# Nanobody recognition of a cupin barrel domain: substitutions at the interface

The target is the Cupin 2 conserved barrel domain-containing protein from Gammaproteobacteria, and the binder is a nanobody. The site poses a mixed chemical problem. Aromatic side chains line a recess that also holds acidic groups, so a side chain entering it must satisfy both grease and negative charge. Around it lie a polar, partly basic strand and a helix offering tyrosine, asparagine and glutamate.

Target sequence: MSLQNILQTFAVINPNKQVSTEIADSSLYQRLNEDYNSFKGCELVSCYTFDKDWDSWEIHPAGDELVILMSGLVTFVIESGVETRETCLSKPGDYVVVPKGHWHTARLSKSSTVLFITPGEDTQHRSA

Starting binder sequence: DVQLVESGGGLVQPGGSLRLSCAASGRTFSRATMGWFRQAPGKEREFVVAIFPNGYIEDAVSLEGRFTISRDNAKNTVYLQINSLRPEDTAVYYCASGFILAVKGGSLRELFQYWGQGTLVTVSS

Here is the predicted structure of the unmutated complex.
């Protein structure tokens, strides 16, 4: 078992609670989409540094997502029916649960590092 | 593993219409976002329209609704209907298939993993 850094190497938790590591290189999402049985029952643990508002919305029909601030200041915008709710993460360790089946995006006030635990099966996107 | 083959391009006059087809092969077509992009000579590839697995459709506002996407999951085929063609619509049109998982917050182009080789549409004056 070697030391990993979540900013450079993501983790996949499979349905049997086993962890695979995945280097966050240019082929990462090809591997994630091809190597995990369409991500059935899997969770992706990923971490990103963002410096601008997201260009896209996401929805995760297969489960709830954990969104955890590691540094910075970020507002997540979550749709609930015809309403939207905004949750600002401002202190390291702040987190929000994005409920399954809810479109969400992020708006940034400054460069921010965010940890995600994502039920990836059937995830969908749309432009912001 | 996924292959996308566009067809239906050609030469048309302004005001005309074309229907492009994209045959998809490989894995779970019905669970993928499908889209059309285009690239005019000397320009960057730009988004035209996408259809999501739940049937939601997003189109480029600047194209004024002239481009209509549809999907036939039984045939693994996506269509693009282009109406009221203008000379500025001259471009290579690409079919694209989206990731189930993609980079967080990515641009619309970054959401698409697989690309066809394109079909040329020429609108002559």
């Amino acid at each position: 078992m070697s030391l990993q850094n979540i900013l450079q190497t993501f983790a996949v938790i499979n349905p049997n609670k086993q962890v695979s590591t995945e280097i966050a290189d240019s082929s990462l999402y090809q591997r994630l989409n091809e190597d995990y049985n369409s991500f059935k029952g899997c969770e992706l643990v990923s971490c990103y540094t963002f410096d601008k508002d997201w260009d896209s919305w996401e929805i995760h029909p297969a489960g709830d997502e954990l969104v955890i601030l590691m540094s910075g200041l970020v507002t997540f915008v979550i749709e609930s029916g015809v309403e939207t709710r905004e949750t600002c993460l401002s202190k390291p360790g702040d987190y929000v649960v994005v409920p399954k089946g809810h479109w969400h995006t992020a708006r940034l006030s400054k460069s921010s590092t965010v940890l995600f635990i994502t039920p990836g099966e059937d995830t969908q996107h749309r432009s912001a | 593993d996924v292959q996308l083959v566009e067809s239906g391009g050609g030469l048309v006059q302004p005001g005309g219409s074309l229907r492009l087809s994209c045959a998809a092969s490989g894995r779970t077509f019905s669970r993928a976002t499908m889209g059309w992009f285009r690239q005019a000579p000397g320009k960057e590839r730009e988004f035209v329209v996408a259809i999501f697995p739940n049937g939601y459709i997003e189109d480029a506002v600047s194209l004024e609704g002239r481009f209509t996407i549809s999907r036939d999951n039984a045939k693994n085929t996506v269509y693009l209907q282009i109406n009221s063609l203008r000379p500025e619509d001259t471009a290579v049109y690409y079919c694209a298939s989206g990731f189930i998982l993609a980079v967080k917050g990515g641009s619309l182009r970054e959401l698409f993993q697989y690309w066809g080789q394109g079909t040329l549409v020429t609108v002559s004056s």

Residues are numbered sequentially along each chain, not by an antibody scheme. No binding was measured: the structures and the outcomes alike were computed by a prediction model.

In the starting design, the binder's K104, in CDR3, filled the recess. It formed salt bridges with the target's E58 and E65 and packed against Y48, F50, W54 and F116. Beside it, the binder's L101 packed on the target's Y29, L32, F39 and G120.

## 1. Trial 1: I100P

Once the I100P variant was considered, binding of the binder to the target was expected to increase relative to the working design, so proline was carried forward. I100, in CDR3, had packed on the target's D122 and made a backbone hydrogen bond to N33. P100 made a backbone hydrogen bond to H125 instead. The exchange looked nearly even; one inference is that little was lost when a greasy side chain left a charged aspartate.

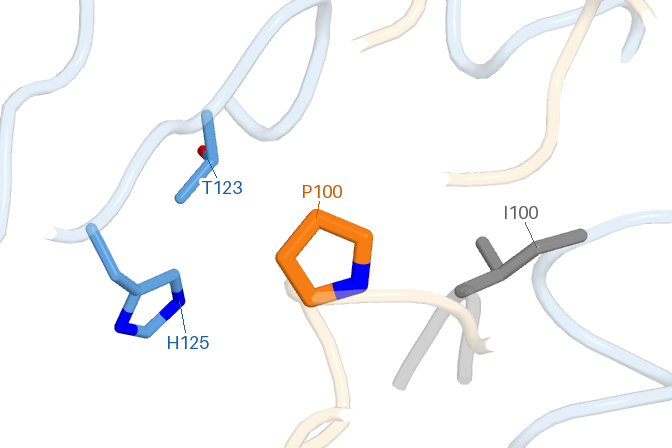
Close-up of I100P with the old binder laid onto the new pose: old side chain gray, new one orange, and the target's T123 and H125 blue. Throughout, dashed lines are the polar contacts of just the one model drawn; the discussion ignores those that don't recur across predictions.

## 2. Trial 2: F52Y

With F52Y in place, the binder was predicted to underperform the working design by a wide margin, and F52 was kept. This CDR2 phenylalanine had packed on the target's Q124 and H125. The model gave no dependable placement for the tyrosine, so there were no new contacts to compare. The two side chains differ only by a hydroxyl, which suggests that the added polar group was poorly tolerated here.

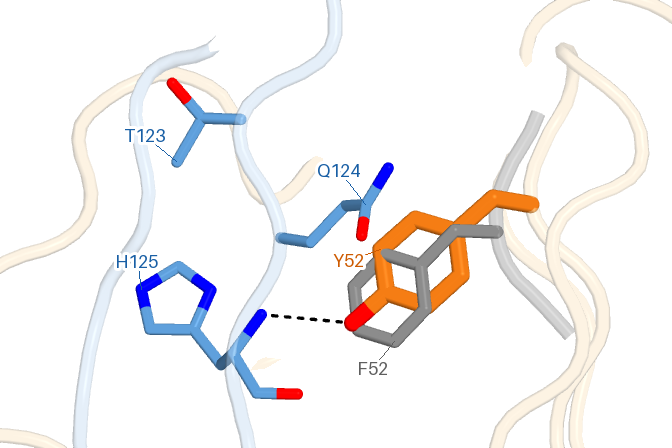
Close-up of F52Y beside the target's T123, Q124 and H125.

## 3. Trial 3: V103P/L108E/L111R

In this model, V103P/L108E/L111R appeared to leave the binder better at binding the target, and all three CDR3 substitutions joined the working design. V103 had made only marginal contact, whereas P103 packed on the target's Y29. L108 had packed on H125, R126 and S127; E108 kept S127 and added a hydrogen bond to it. L111 had packed on H125 alone, while R111 packed on H125 and R126 and hydrogen-bonded to S127 and to the backbone of H125. Polar side chains probably suited this polar strand better than leucines, but the trial could not divide the credit among the three.

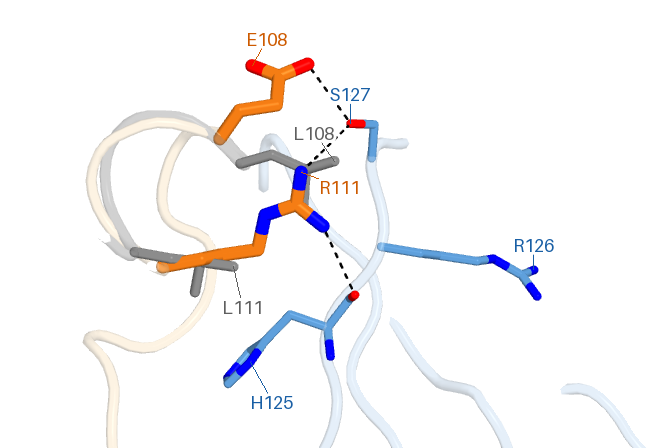
Close-up of L111R and L108E beside the target's H125, R126 and S127.

## 4. Trial 4: G105F

Following G105F, the complex with the target was predicted to be far less stable, and G105 was retained. This CDR3 glycine had shared a backbone-to-backbone hydrogen bond with the target's D55. F105 packed on Y48 and F50 instead, but that bond disappeared, as did the backbone hydrogen bonds from K104 to Y48 and from G106 to S56. The likely reason is bulk: a large ring had entered a place where the binder had no side chain at all.

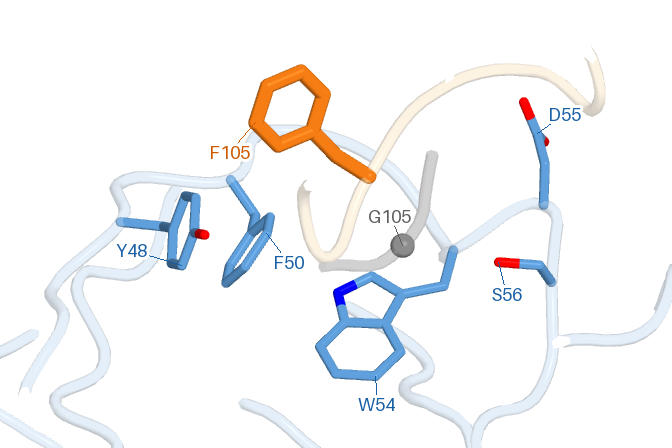
Close-up of G105F beside the target's Y48, F50, W54, D55 and S56.

## 5. Trial 5: F52I/G105F/S107Y

Following F52I/G105F/S107Y, this binder was predicted to bind the target far less tightly, and none of the three was adopted. In CDR2, I52 exchanged F52's packing on the target's Q124 and H125 for packing on W103. In CDR3, F105 again lost glycine's bond to D55 and lay on Y48 and F50. Y107 made a backbone hydrogen bond to D55, which S107 had scarcely touched. Side-chain hydrogen bonds from R27 to the backbone of N33 and from R111 to that of H125 were also lost. Bulk at 105 was probably harmful again, though the other two changes could have contributed.

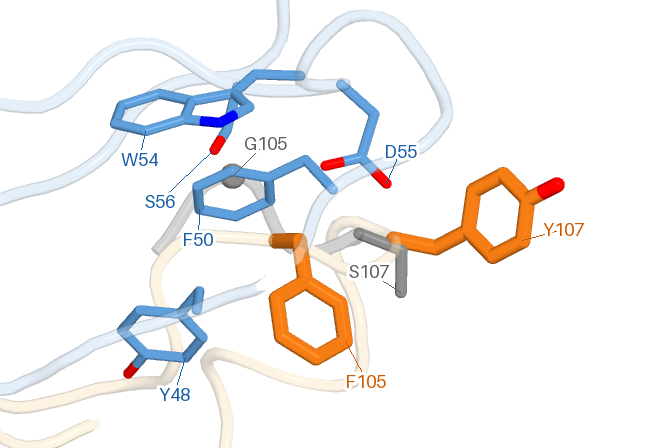
Close-up of G105F and S107Y beside the target's Y48, F50, W54, D55 and S56.

## 6. Trial 6: A102L/P103K/G106A

Once the A102L/P103K/G106A variant was considered, binding of the binder to the target was expected to decrease greatly relative to the working design, which was left unchanged. All three positions are in CDR3. A102 had made little contact, but L102 packed on the target's L32, F39, L44, G120 and T123. K103 still packed on Y29 and added a backbone hydrogen bond to H125, while A106 kept glycine's backbone bond to S56. R27 lost its hydrogen bond to N33 and its packing on E34. Those losses seem too small to explain so large a drop, given the contacts gained.

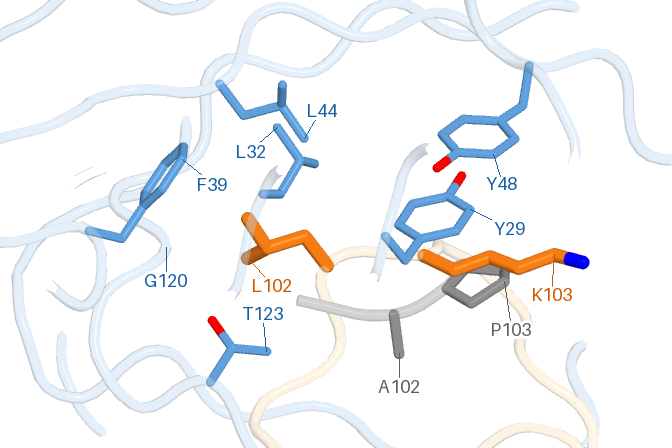
Close-up of A102L and P103K beside the target's Y29, L32, F39, L44, Y48, G120 and T123.

## 7. Trial 7: R27Y/G106Q/R111N

With R27Y/G106Q/R111N in place, the binder was predicted to fall far short of the working design, and the three were dropped. In CDR1, R27 had hydrogen-bonded to the backbone of the target's N33 and packed on E34; Y27 held no steady contact. In CDR3, Q106 preserved the backbone bond to S56, but N111 lost R111's hydrogen bonds to H125 and S127 and its packing on R126. Replacing two arginines with uncharged side chains, one of them much shorter, plausibly weakened both edges, though the trial did not separate them.

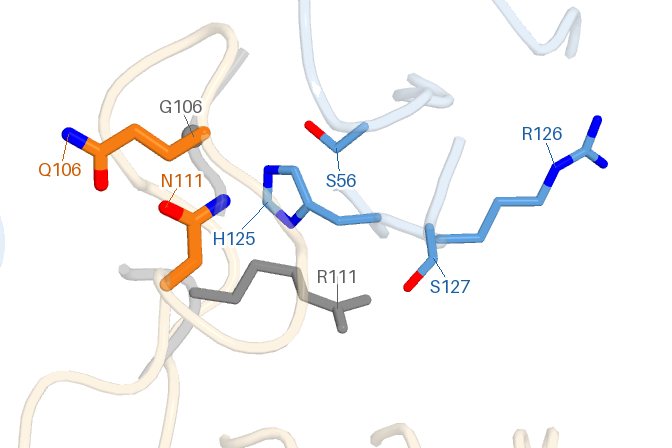
Close-up of R111N and G106Q beside the target's S56, H125, R126 and S127.

## 8. Trial 8: P100I/R111L/Q113P

In this model, P100I/R111L/Q113P appeared to leave the binder worse at binding the target, so the working design stood. All three changes were in CDR3. P100 had packed on the target's D122 and T123, while I100 made a backbone hydrogen bond to N33. L111 kept only the packing on H125, without R111's hydrogen bonds. P113 lost Q113's packing on Y29 and its backbone bond to Q30. The missing polar contacts of R111 offer a reasonable explanation, but the combination left each substitution's share unknown.

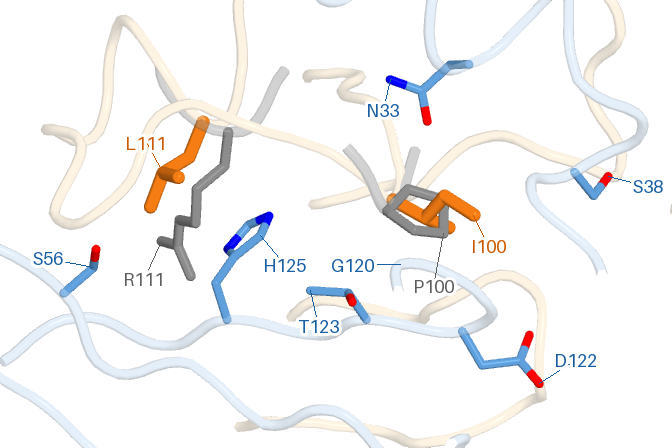
Close-up of P100I and R111L beside the target's N33, S38, S56, G120, D122, T123 and H125.

## 9. Trial 9: F99S

Following F99S, the complex with the target was predicted to be less stable, and F99 stayed. This CDR3 residue packed on the target's N33 both before and after the change. Elsewhere, R27 lost its contacts with N33 and E34, and Q113 no longer packed on Y29. Serine is small and polar, so a likely cause is the loss of the broad aromatic surface that phenylalanine brought to this side of the interface.

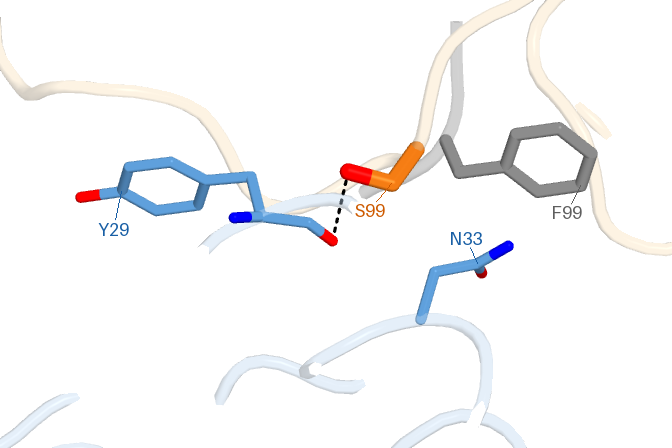
Close-up of F99S beside the target's Y29 and N33.

## 10. Trial 10: R111D

Following R111D, this binder was predicted to bind the target far less tightly, and the arginine was kept. R111, in CDR3, had reached the target's H125, R126 and S127 through packing and hydrogen bonds. D111 retained only packing on H125. K104 gained a hydrogen bond to H60 and packing on the target's E58, without rescuing the prediction. Aspartate is shorter and oppositely charged, so it probably could not replace arginine's reach along the strand.

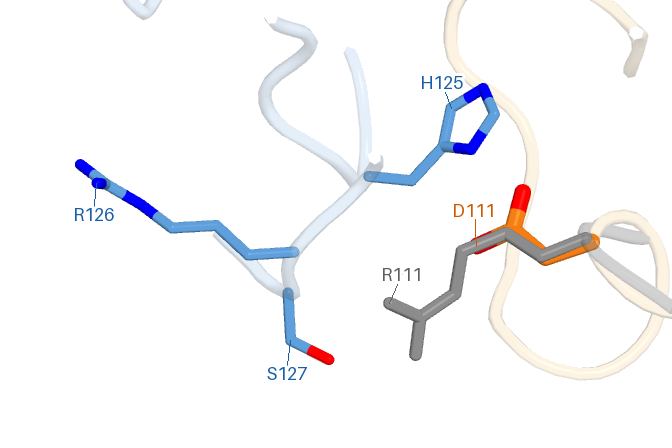
Close-up of R111D beside the target's H125, R126 and S127.

## 11. Trial 11: P103F

Once the P103F variant was considered, binding of the binder to the target was expected to decrease sharply relative to the working design, and P103 remained. Both the CDR3 proline and its replacement packed on the target's Y29, but the whole pose shifted. F99 gained packing on Y29 and Q30, while R27 lost its contacts with N33 and E34, and P100 left D122. The larger aromatic ring may simply have been too big for the old arrangement.

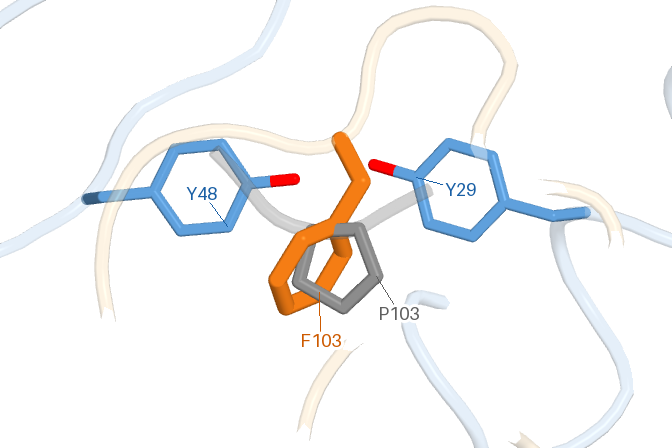
Close-up of P103F beside the target's Y29 and Y48.

## 12. Trial 12: P103I

With P103I in place, the binder was predicted to underperform the working design by a wide margin, so the substitution was set aside. P103 had packed on the target's Y29 from CDR3. With isoleucine, the model did not settle on a trustworthy arrangement, so no replacement contact could be read. The contacts therefore cannot say why this aliphatic side chain fared so poorly.

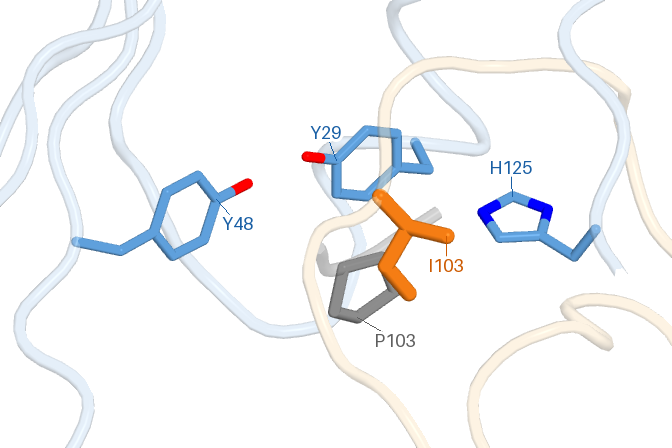
Close-up of P103I beside the target's Y29, Y48 and H125.

## 13. Trial 13: Q113P

In this model, Q113P appeared to leave the binder better at binding the target, and it entered the working design. Q113, near the end of CDR3, had packed on the target's Y29 and made a backbone hydrogen bond to Q30; P113 held no steady contact. Elsewhere, R31 gained a hydrogen bond to S38, and Y56 gained packing on W103 and Q124. Against this, R27 lost its bond to N33, the binder's E58 its bond to S127, and P100 its packing on D122. This mixed exchange does not clearly explain the gain.

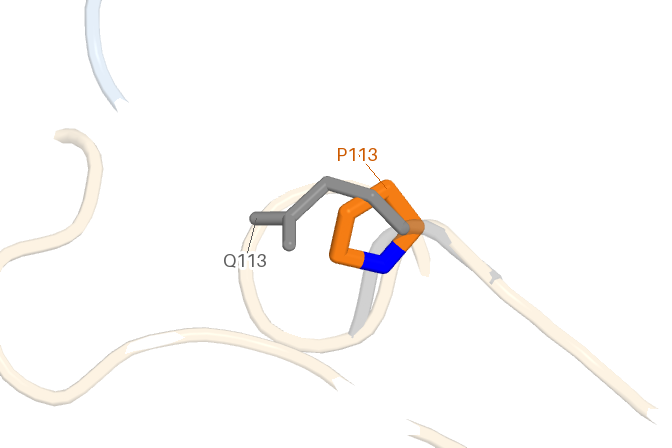
Close-up of Q113P with the old binder laid onto the new pose; no target residue is close enough to be drawn.

## 14. Trial 14: F52L/S107D/R111K

Following F52L/S107D/R111K, the complex with the target was predicted to be far less stable, and all three were rejected. In CDR2, L52 kept F52's packing on the target's Q124 but lost H125. In CDR3, K111 packed on H125 without R111's hydrogen bonds to H125 and S127. D107 placed a negative charge close to the target's D55, and the neighboring G105 lost its backbone bond to that residue. Repulsion between the two aspartates is a plausible contributor, but the trial did not isolate it.

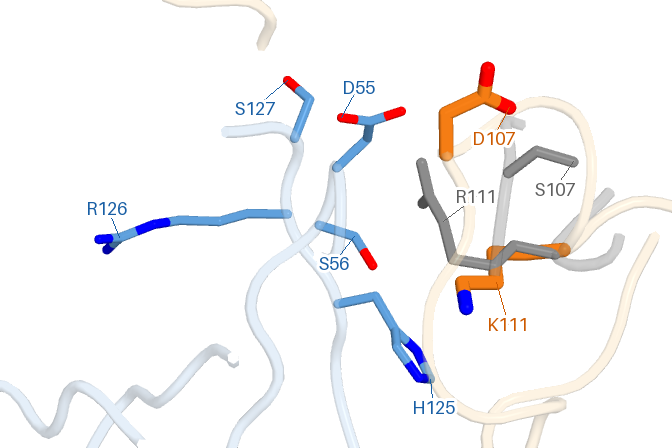
Close-up of R111K and S107D beside the target's D55, S56, H125, R126 and S127.

## 15. Trial 15: P100I

Following P100I, this binder was predicted to bind the target far less tightly, and proline was retained. P100 had only grazed the target's N33, T123 and H125. I100 made a backbone hydrogen bond to N33 and packed on D122, yet H125 lost a backbone bond from F99, a hydrogen bond from R111 and packing from F112. Greasy contact with a charged aspartate was probably poor compensation.

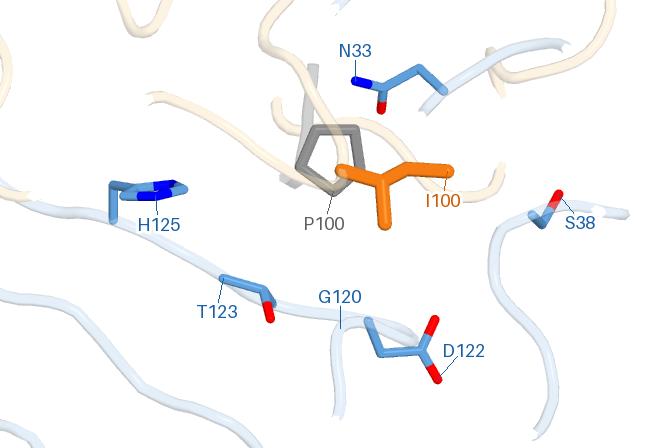
Close-up of P100I beside the target's N33, S38, G120, D122, T123 and H125.

## 16. Trial 16: K104L

Once the K104L variant was considered, binding of the binder to the target was expected to decrease greatly relative to the working design, which kept its lysine. K104, at the heart of CDR3, had paired with the target's E58 and E65, hydrogen-bonded to H60 and T118, and packed on Y48, F50, W54 and F116. The model offered no reliable pose with leucine. Leucine is greasy but uncharged, so it presumably left the two glutamates unanswered.

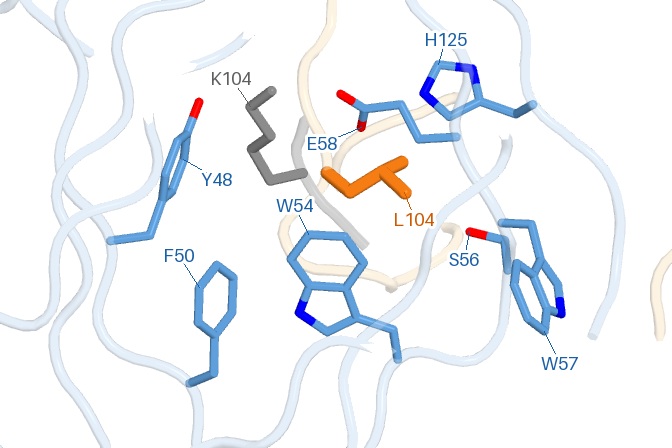
Close-up of K104L beside the target's Y48, F50, W54, S56, W57, E58 and H125.

## 17. Trial 17: R111L

With R111L in place, the binder was predicted to fall far short of the working design, and R111 was kept. This CDR3 arginine had packed on the target's S56 and H125 and hydrogen-bonded to H125 and S127. L111 kept only the packing on H125. P100 gained contacts with T123 and H125, but F99 lost its own with Q30 and H125. Leucine's lack of polar groups probably mattered most at this strand.

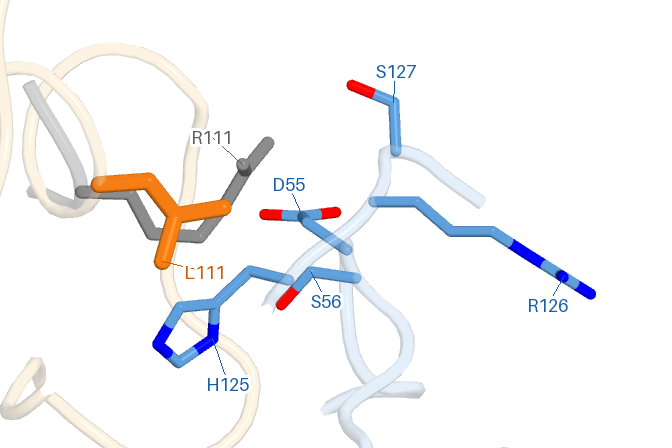
Close-up of R111L beside the target's D55, S56, H125, R126 and S127.

## The best design

The best design was the one reached with Q113P. It carried I100P, V103P, L108E, L111R and Q113P, and was predicted to bind far better than the starting design.

Final binder sequence: DVQLVESGGGLVQPGGSLRLSCAASGRTFSRATMGWFRQAPGKEREFVVAIFPNGYIEDAVSLEGRFTISRDNAKNTVYLQINSLRPEDTAVYYCASGFPLAPKGGSERERFPYWGQGTLVTVSS

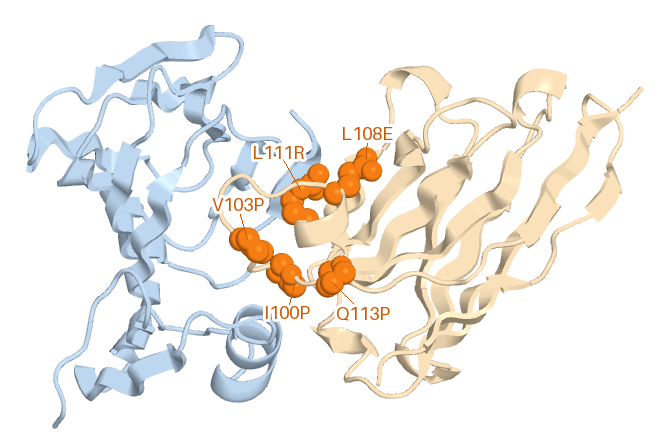
The whole final complex, with the target pale blue, the binder pale orange, and the side chains that differ from the start shown as orange spheres.

## What this target wants from a binder

The predictions favored a long, positively charged side chain at 104, able to answer the target's E58 and E65 while lying among its aromatic residues. Leucine there was predicted to be very costly. L101 supplied greasy packing on Y29, L32 and F39 throughout, although it was never varied.

At 105, they favored glycine, which kept its backbone close to the target's D55; phenylalanine fared badly alone and in combination. Negative charge at 107 is best avoided near that aspartate, though it was tried only alongside other changes.

Along the H125 to S127 strand, arginine at 111 was favored. Leucine and aspartate failed there individually, while asparagine and lysine appeared only in losing combinations. Glutamate at 108 came in with a winning group, so its own value is unproven. Phenylalanine suited 52 better than tyrosine; isoleucine and leucine were tried there only in combinations.

Facing the helix, an aromatic side chain at 99 was preferred to serine. Proline was favored at 100, 103 and 113, but for different degrees of reason: at 100 and 113 it was supported by single substitutions, whereas at 103 it arrived in a group and then outperformed phenylalanine and isoleucine. Contacts alone explained these prolines poorly, a reminder that a longer contact list did not guarantee a better prediction.